# Exploring a minibinder's interface with a DUF1858 protein

The surface this binder covers, on a DUF1858 domain-containing protein from Desulfurobacteriaceae, is built from helices and loops. A phenylalanine and an alanine offer nonpolar footing among glutamates, lysines and an arginine.

Target sequence: MKKLTLQMTLRECLEIFPQLEKELYSLIEECIYCEGFKEEPLEKVFKAHRLNPEKSLKKLLKALERKDV

Starting binder, 85 residues: SNEEVERVLEAIFEAVERELGEEEARRAREEDYDDYRIWAKSIVSLLKKGDSEEVRRRIRRHLRRASKNLSPEAAERLVEKLMRQ

All structures and outcomes here are computed predictions, and experiments might disagree.

Initially, the binder's second helix lies against target F37, E40, K44 and A48, while its third reaches target E29, E30 and R50. Mutations are always in the binder, and each variant is compared with the template, meaning the best design so far.

## D35→E + W39→Y + H62→M + R65→L

Q: Binder D35 touches target A48, W39 contacts target C31, F37, A48 and H49, H62 grazes target F37, and R65 pairs with target E29. How does affinity compare after these four mutations?

A: It is predicted to be far lower. No reliable binding arrangement emerges, so contacts cannot single out a cause.

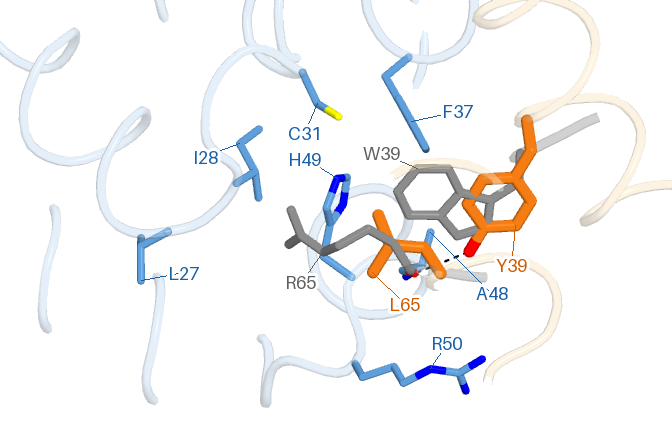
W39→Y and R65→L near target F37, A48 and H49, with old side chains gray, new ones orange and target residues blue. Dashes in these pictures mark polar contacts in a single prediction; a bond that most other predictions lack is treated as absent in the text.

## W39→Y

Q: Besides its packing contacts, binder W39 hydrogen-bonds to the backbone of target A48. Should W39→Y alone be avoided?

A: Yes, predicted binding drops sharply, with no convincing docking. Tyrosine probably cannot place its hydrogen-bond donor where tryptophan holds its ring NH.

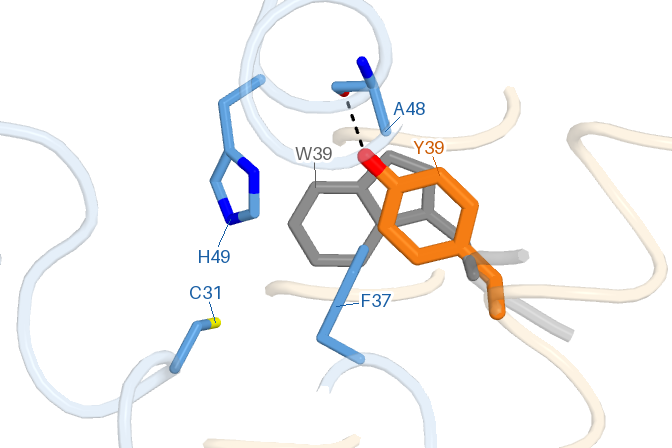
W39→Y beside target C31, F37, A48 and H49.

## W39→H + S42→A + R65→I + N69→E

Q: Binder W39 and S42 rest against target F37, R65 pairs with target E29, and loop residue N69 has no lasting partner. What verdict does this combination get?

A: Strongly unfavourable, as modelled. The binder's placement becomes uncertain, leaving the four effects unresolved.

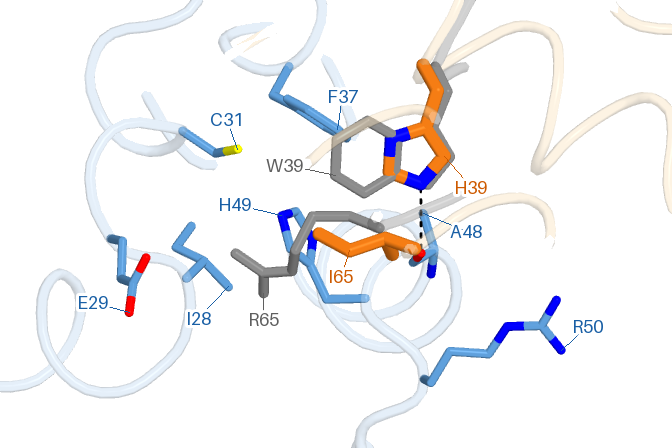
W39→H and R65→I near target E29, F37, A48 and H49.

## D35→I + I38→L + W39→H + R65→I

Q: Binder D35, I38 and W39 all meet target A48, while R65 forms a salt bridge with target E29. Would replacing all four be a step backward?

A: No, it is a predicted step forward, and becomes the template. Binder I35 spans target K47, A48 and R50, L38 keeps its predecessor's partners, H39 preserves the bond to target A48, and I65 meets target H49. Elsewhere, binder D32 and R57 gain salt bridges to target R50 and E30, and S42 trades target F37 for a hydrogen bond to target G36.

No single mutation earns the credit. W39→H and R65→I also appear in the previous variant, so their context seems to matter.

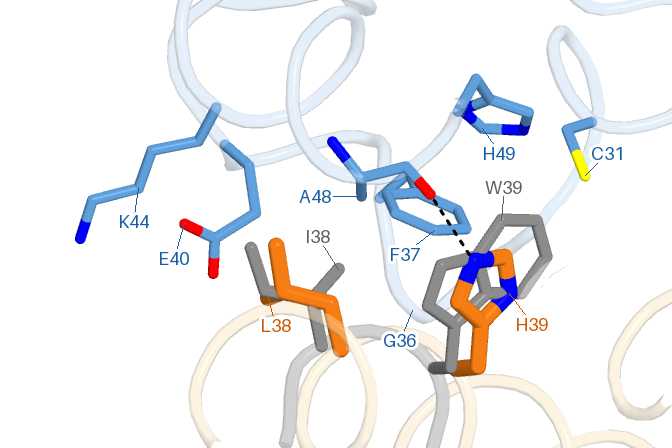
I38→L and W39→H near target F37, E40, K44 and A48.

## S42→M + S45→D + R61→Y + H62→Y

Q: Binder S42 and R61 bond to the target backbone at G36 and I28, while S45 and H62 touch target E35 and F37. Do these mutations make a weaker binder?

A: Yes, much weaker in the prediction, with no dependable bound structure. Lost hydrogen bonds and added bulk are both plausible causes.

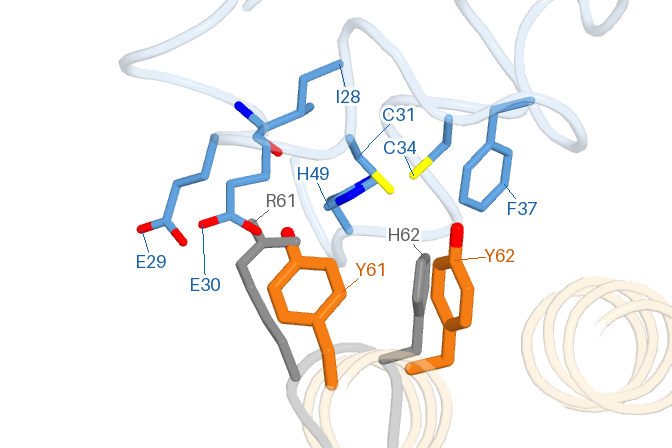
R61→Y and H62→Y near target I28, E29, E30 and F37.

## I35→T + K68→Q

Q: Binder I35 contacts target K47, A48 and R50, and loop residue K68 leans on that same arginine. How does affinity compare with both mutated?

A: Predicted affinity is higher, making this the template. Binder T35 touches only target A48, and Q68 stays against target R50. Removing a positive charge near arginine may help, as may a smaller residue at 35, but the effects are not separated.

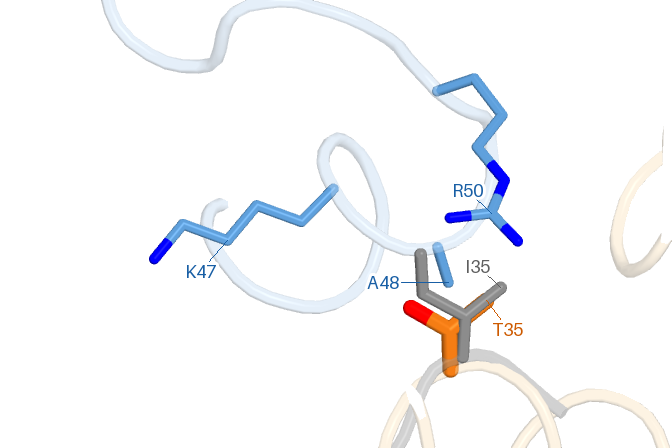
I35→T beside target K47, A48 and R50.

## S45→H + R57→N + R61→I + I65→E

Q: Binder S45 brushes target E35, R57 and R61 engage the target's E29/E30 pair, and I65 rests on target H49. Should this set be avoided?

A: Yes, modelled binding falls steeply. Binder H45 meets target E35, but N57 and I61 lose steady contact, and E65 keeps only a backbone hydrogen bond with target R50. Stripping two positive charges from an acidic patch is a likely contributor.

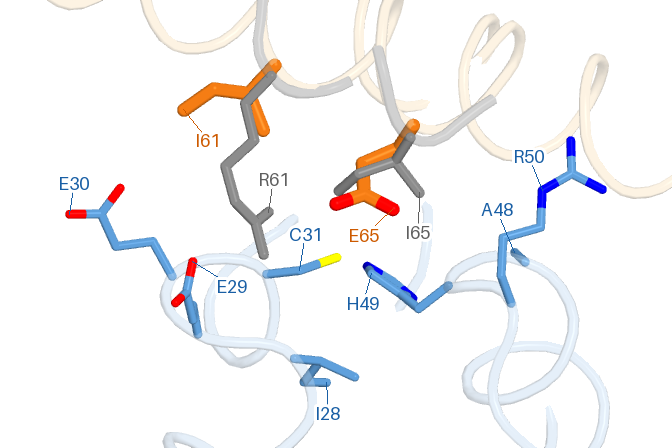
I65→E and R61→I near target E29, E30, H49 and R50.

## S45→E

Q: Binder S45, on the second helix, only skims target E35. What is the verdict on glutamate here?

A: Neutral: predicted binding is flat, and the template stays. Binder E45 lies against target E35, where like charges may offset the extra contact.

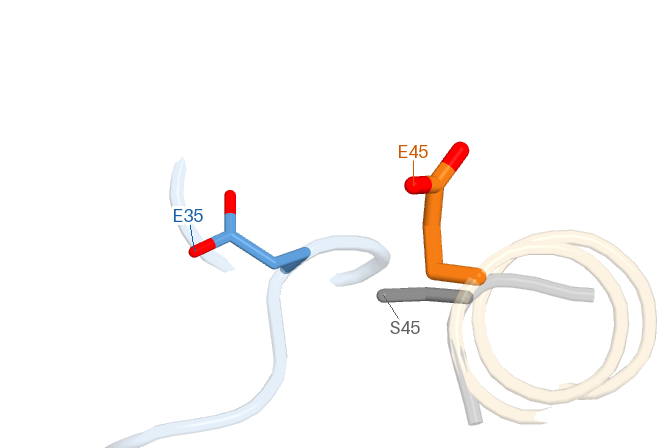
S45→E beside target E35.

## R57→K + I65→E

Q: Binder R57 pairs with target E30, and I65 sits against target H49. Would these two mutations be a step backward?

A: Yes, computed binding worsens greatly. Binder K57 keeps the charge but loses the salt bridge, perhaps through shorter reach. Binder E65 retains its position's contacts, though partly burying a charge could be costly.

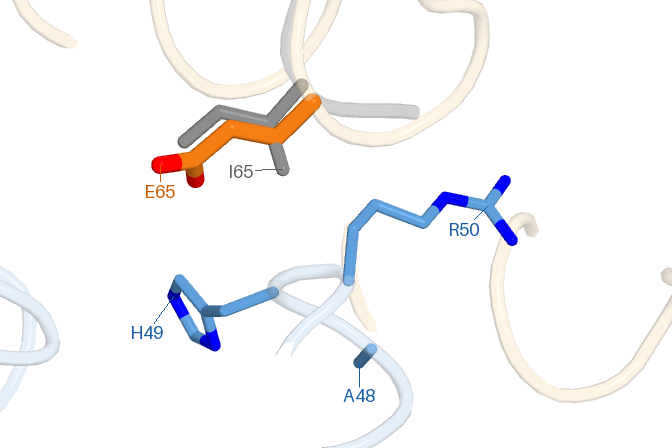
I65→E beside target A48, H49 and R50.

## D34→E

Q: Binder D34, on the second helix, has no consistent target contact. Does lengthening it by one carbon weaken binding?

A: No, binding is predicted to be stronger, and the mutation joins the template. Binder E34 forms a salt bridge with target K44. The added reach apparently outweighs sitting near the like charge of target E40.

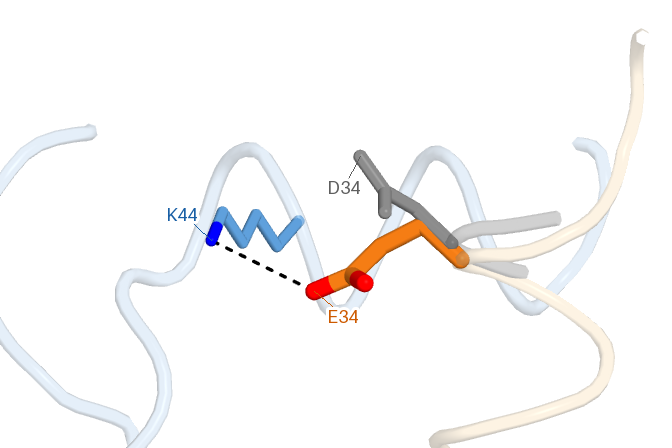
D34→E beside target K44.

## D32→H + E34→L + K41→L + A66→S

Q: Binder D32, E34 and K41 pair with target R50, K44 and E40, respectively, and A66 makes a backbone hydrogen bond with target R50. Where does affinity land after these mutations?

A: Far below the template's, by prediction. Binder S66 keeps its bond and both leucines touch the target, but all three salt bridges vanish. Nonpolar contact seems a poor substitute for them.

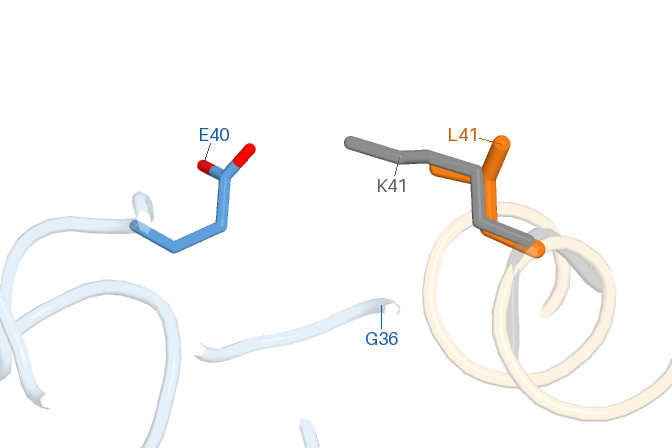
K41→L beside target G36 and E40.

## T35→M

Q: Binder T35 nestles against target A48. Should methionine be avoided here?

A: Yes, predicted binding drops. Binder M35 additionally reaches target R50, which loses its salt bridge with binder D32. The longer side chain may disturb a pairing worth more than its own new contact.

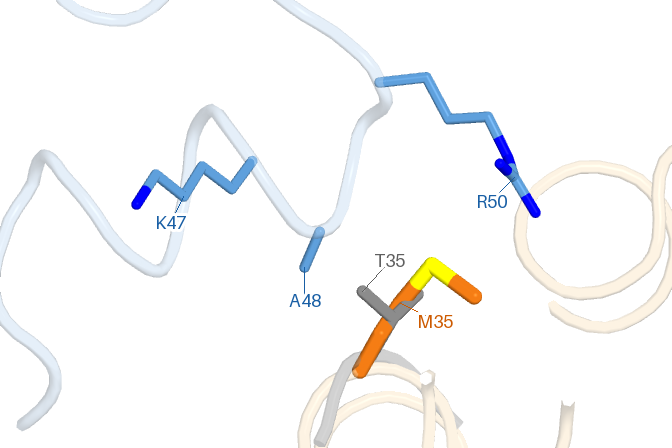
T35→M beside target K47, A48 and R50.

## S42→A + R58→V

Q: Binder S42 bonds to the backbone of target G36, while R58 grazes target E30 and C34. What verdict does this pair get?

A: Very unfavourable in the model. Binder A42 touches target F37 but has no hydroxyl to bond with, and V58 just brushes target C34. The missing hydrogen bond is a reasonable suspect, although R58→V may contribute.

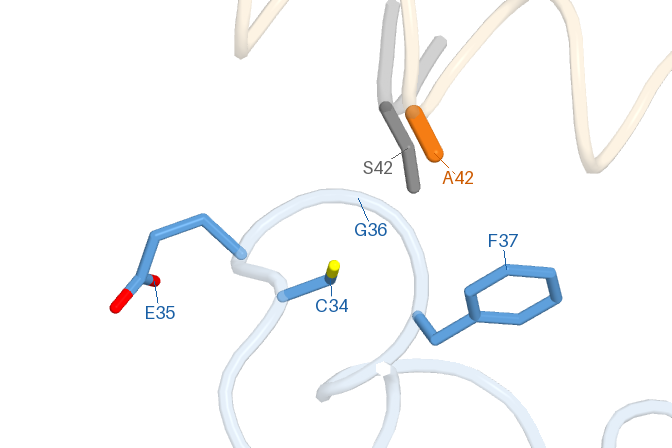
S42→A beside target C34, E35, G36 and F37.

## L38→F

Q: Binder L38 fits against target F37, E40 and K44. Would phenylalanine set the binder back?

A: Yes, predicted binding is much worse. Binder F38 has the same partners, so contacts alone do not explain the loss. The larger, rigid ring may fit poorly.

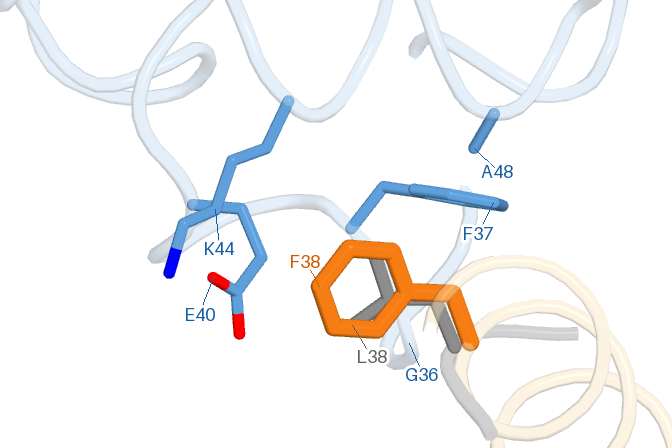
L38→F among target F37, E40, K44 and A48.

## K41→N + R57→L + R58→Y + I65→V

Q: Binder K41 and R57 pair with target E40 and E30, R58 skims target E30 and C34, and I65 touches target H49. Is this variant a weaker binder?

A: Yes, it is expected to be far weaker, and cannot be placed reliably. Removing three positive charges near target glutamates probably contributes.

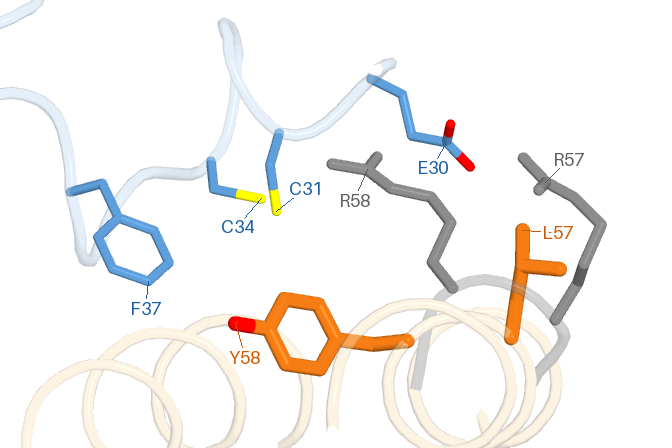
R58→Y and R57→L near target E30, C31, C34 and F37.

## Y33→G + T35→I + V44→A + S45→E

Q: Binder Y33 and V44 lack steady target partners, while T35 and S45 touch target A48 and E35. How does this variant's affinity compare?

A: It is predicted to be lower. Binder I35 again reaches target K47 and R50, E45 stays on target E35, and G33 and A44 remain uninvolved. Glycine may loosen the helix, and binder E54 now approaches target E30, a possible repulsion.

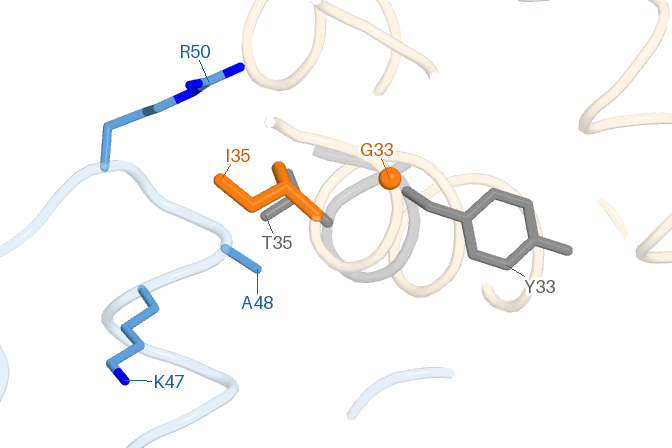
T35→I and Y33→G with target K47, A48 and R50.

## S45→A + Q68→S

Q: Binder S45 contacts target E35, and Q68 lies against target R50. Should these smaller replacements be avoided?

A: Not necessarily: the predicted effect is neutral, and the template stays. Binder A45 keeps its contact while S68 lets go, suggesting that neither original side chain is essential.

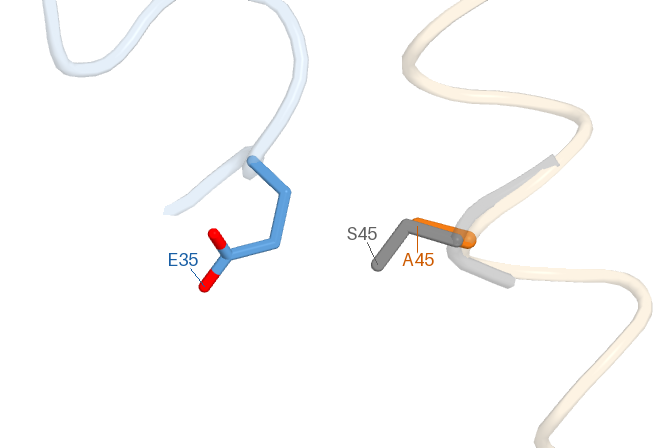
S45→A beside target E35.

## S42→I

Q: Binder S42 hydrogen-bonds to the backbone of target G36. Does isoleucine here make a weaker binder?

A: Yes, a far weaker one, as modelled. Binder I42 touches target C34, G36 and F37 but loses the hydrogen bond. Binder E34 also parts from target K44, and H39 from target F37, suggesting that the bulk shifts the helix.

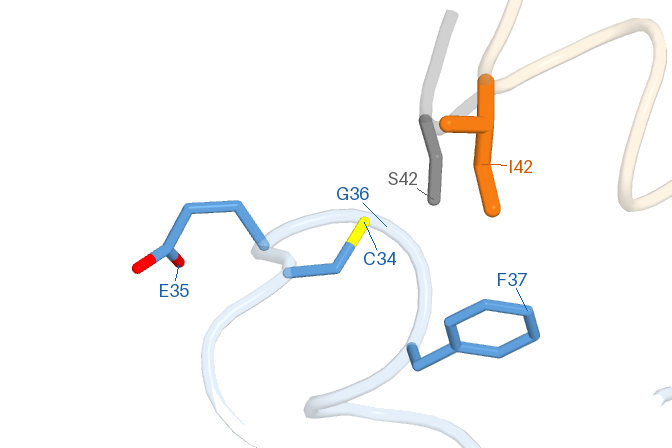
S42→I beside target C34, E35, G36 and F37.

## The resulting design: D34→E + D35→T + I38→L + W39→H + R65→I + K68→Q

The best design overall is the template established by D34→E. Its predicted binding is far better than the starting binder's, and its interface is modelled with confidence.

Final sequence: SNEEVERVLEAIFEAVERELGEEEARRAREEDYETYRLHAKSIVSLLKKGDSEEVRRRIRRHLRIASQNLSPEAAERLVEKLMRQ

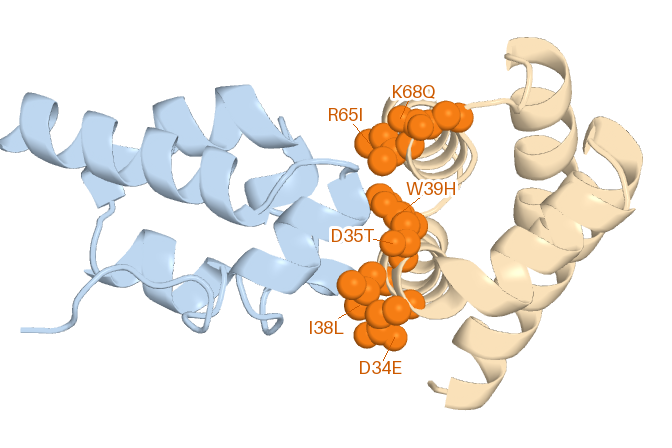
The whole final complex, with the target pale blue, the binder pale orange and side chains that differ from the start as orange spheres.

## What this target wants

At the centre, the predictions favour modest side chains and hydrogen bonds to the target backbone. Binder L38 and H39 cover target F37, H39 bonds to target A48, and S42 bonds to target G36. A compact T35 suits target A48, while nonpolar I65 lies against target H49.

Around that centre, they favour complementary charges with enough reach. Binder D32 and E34 meet target R50 and K44, and binder K41, R57 and R61 meet target E40, E30 and E29. Only position 34 is tested alone, so support for the others is less direct. Binder positions 45 and 68 appear more forgiving.

The predictions argue against methionine at binder position 35, phenylalanine at 38, tyrosine at 39 and isoleucine at 42, and against combinations that remove these salt bridges or put glutamate at 65. On this surface, they tend to favour keeping well-placed polar pairings over adding bulk for extra contact.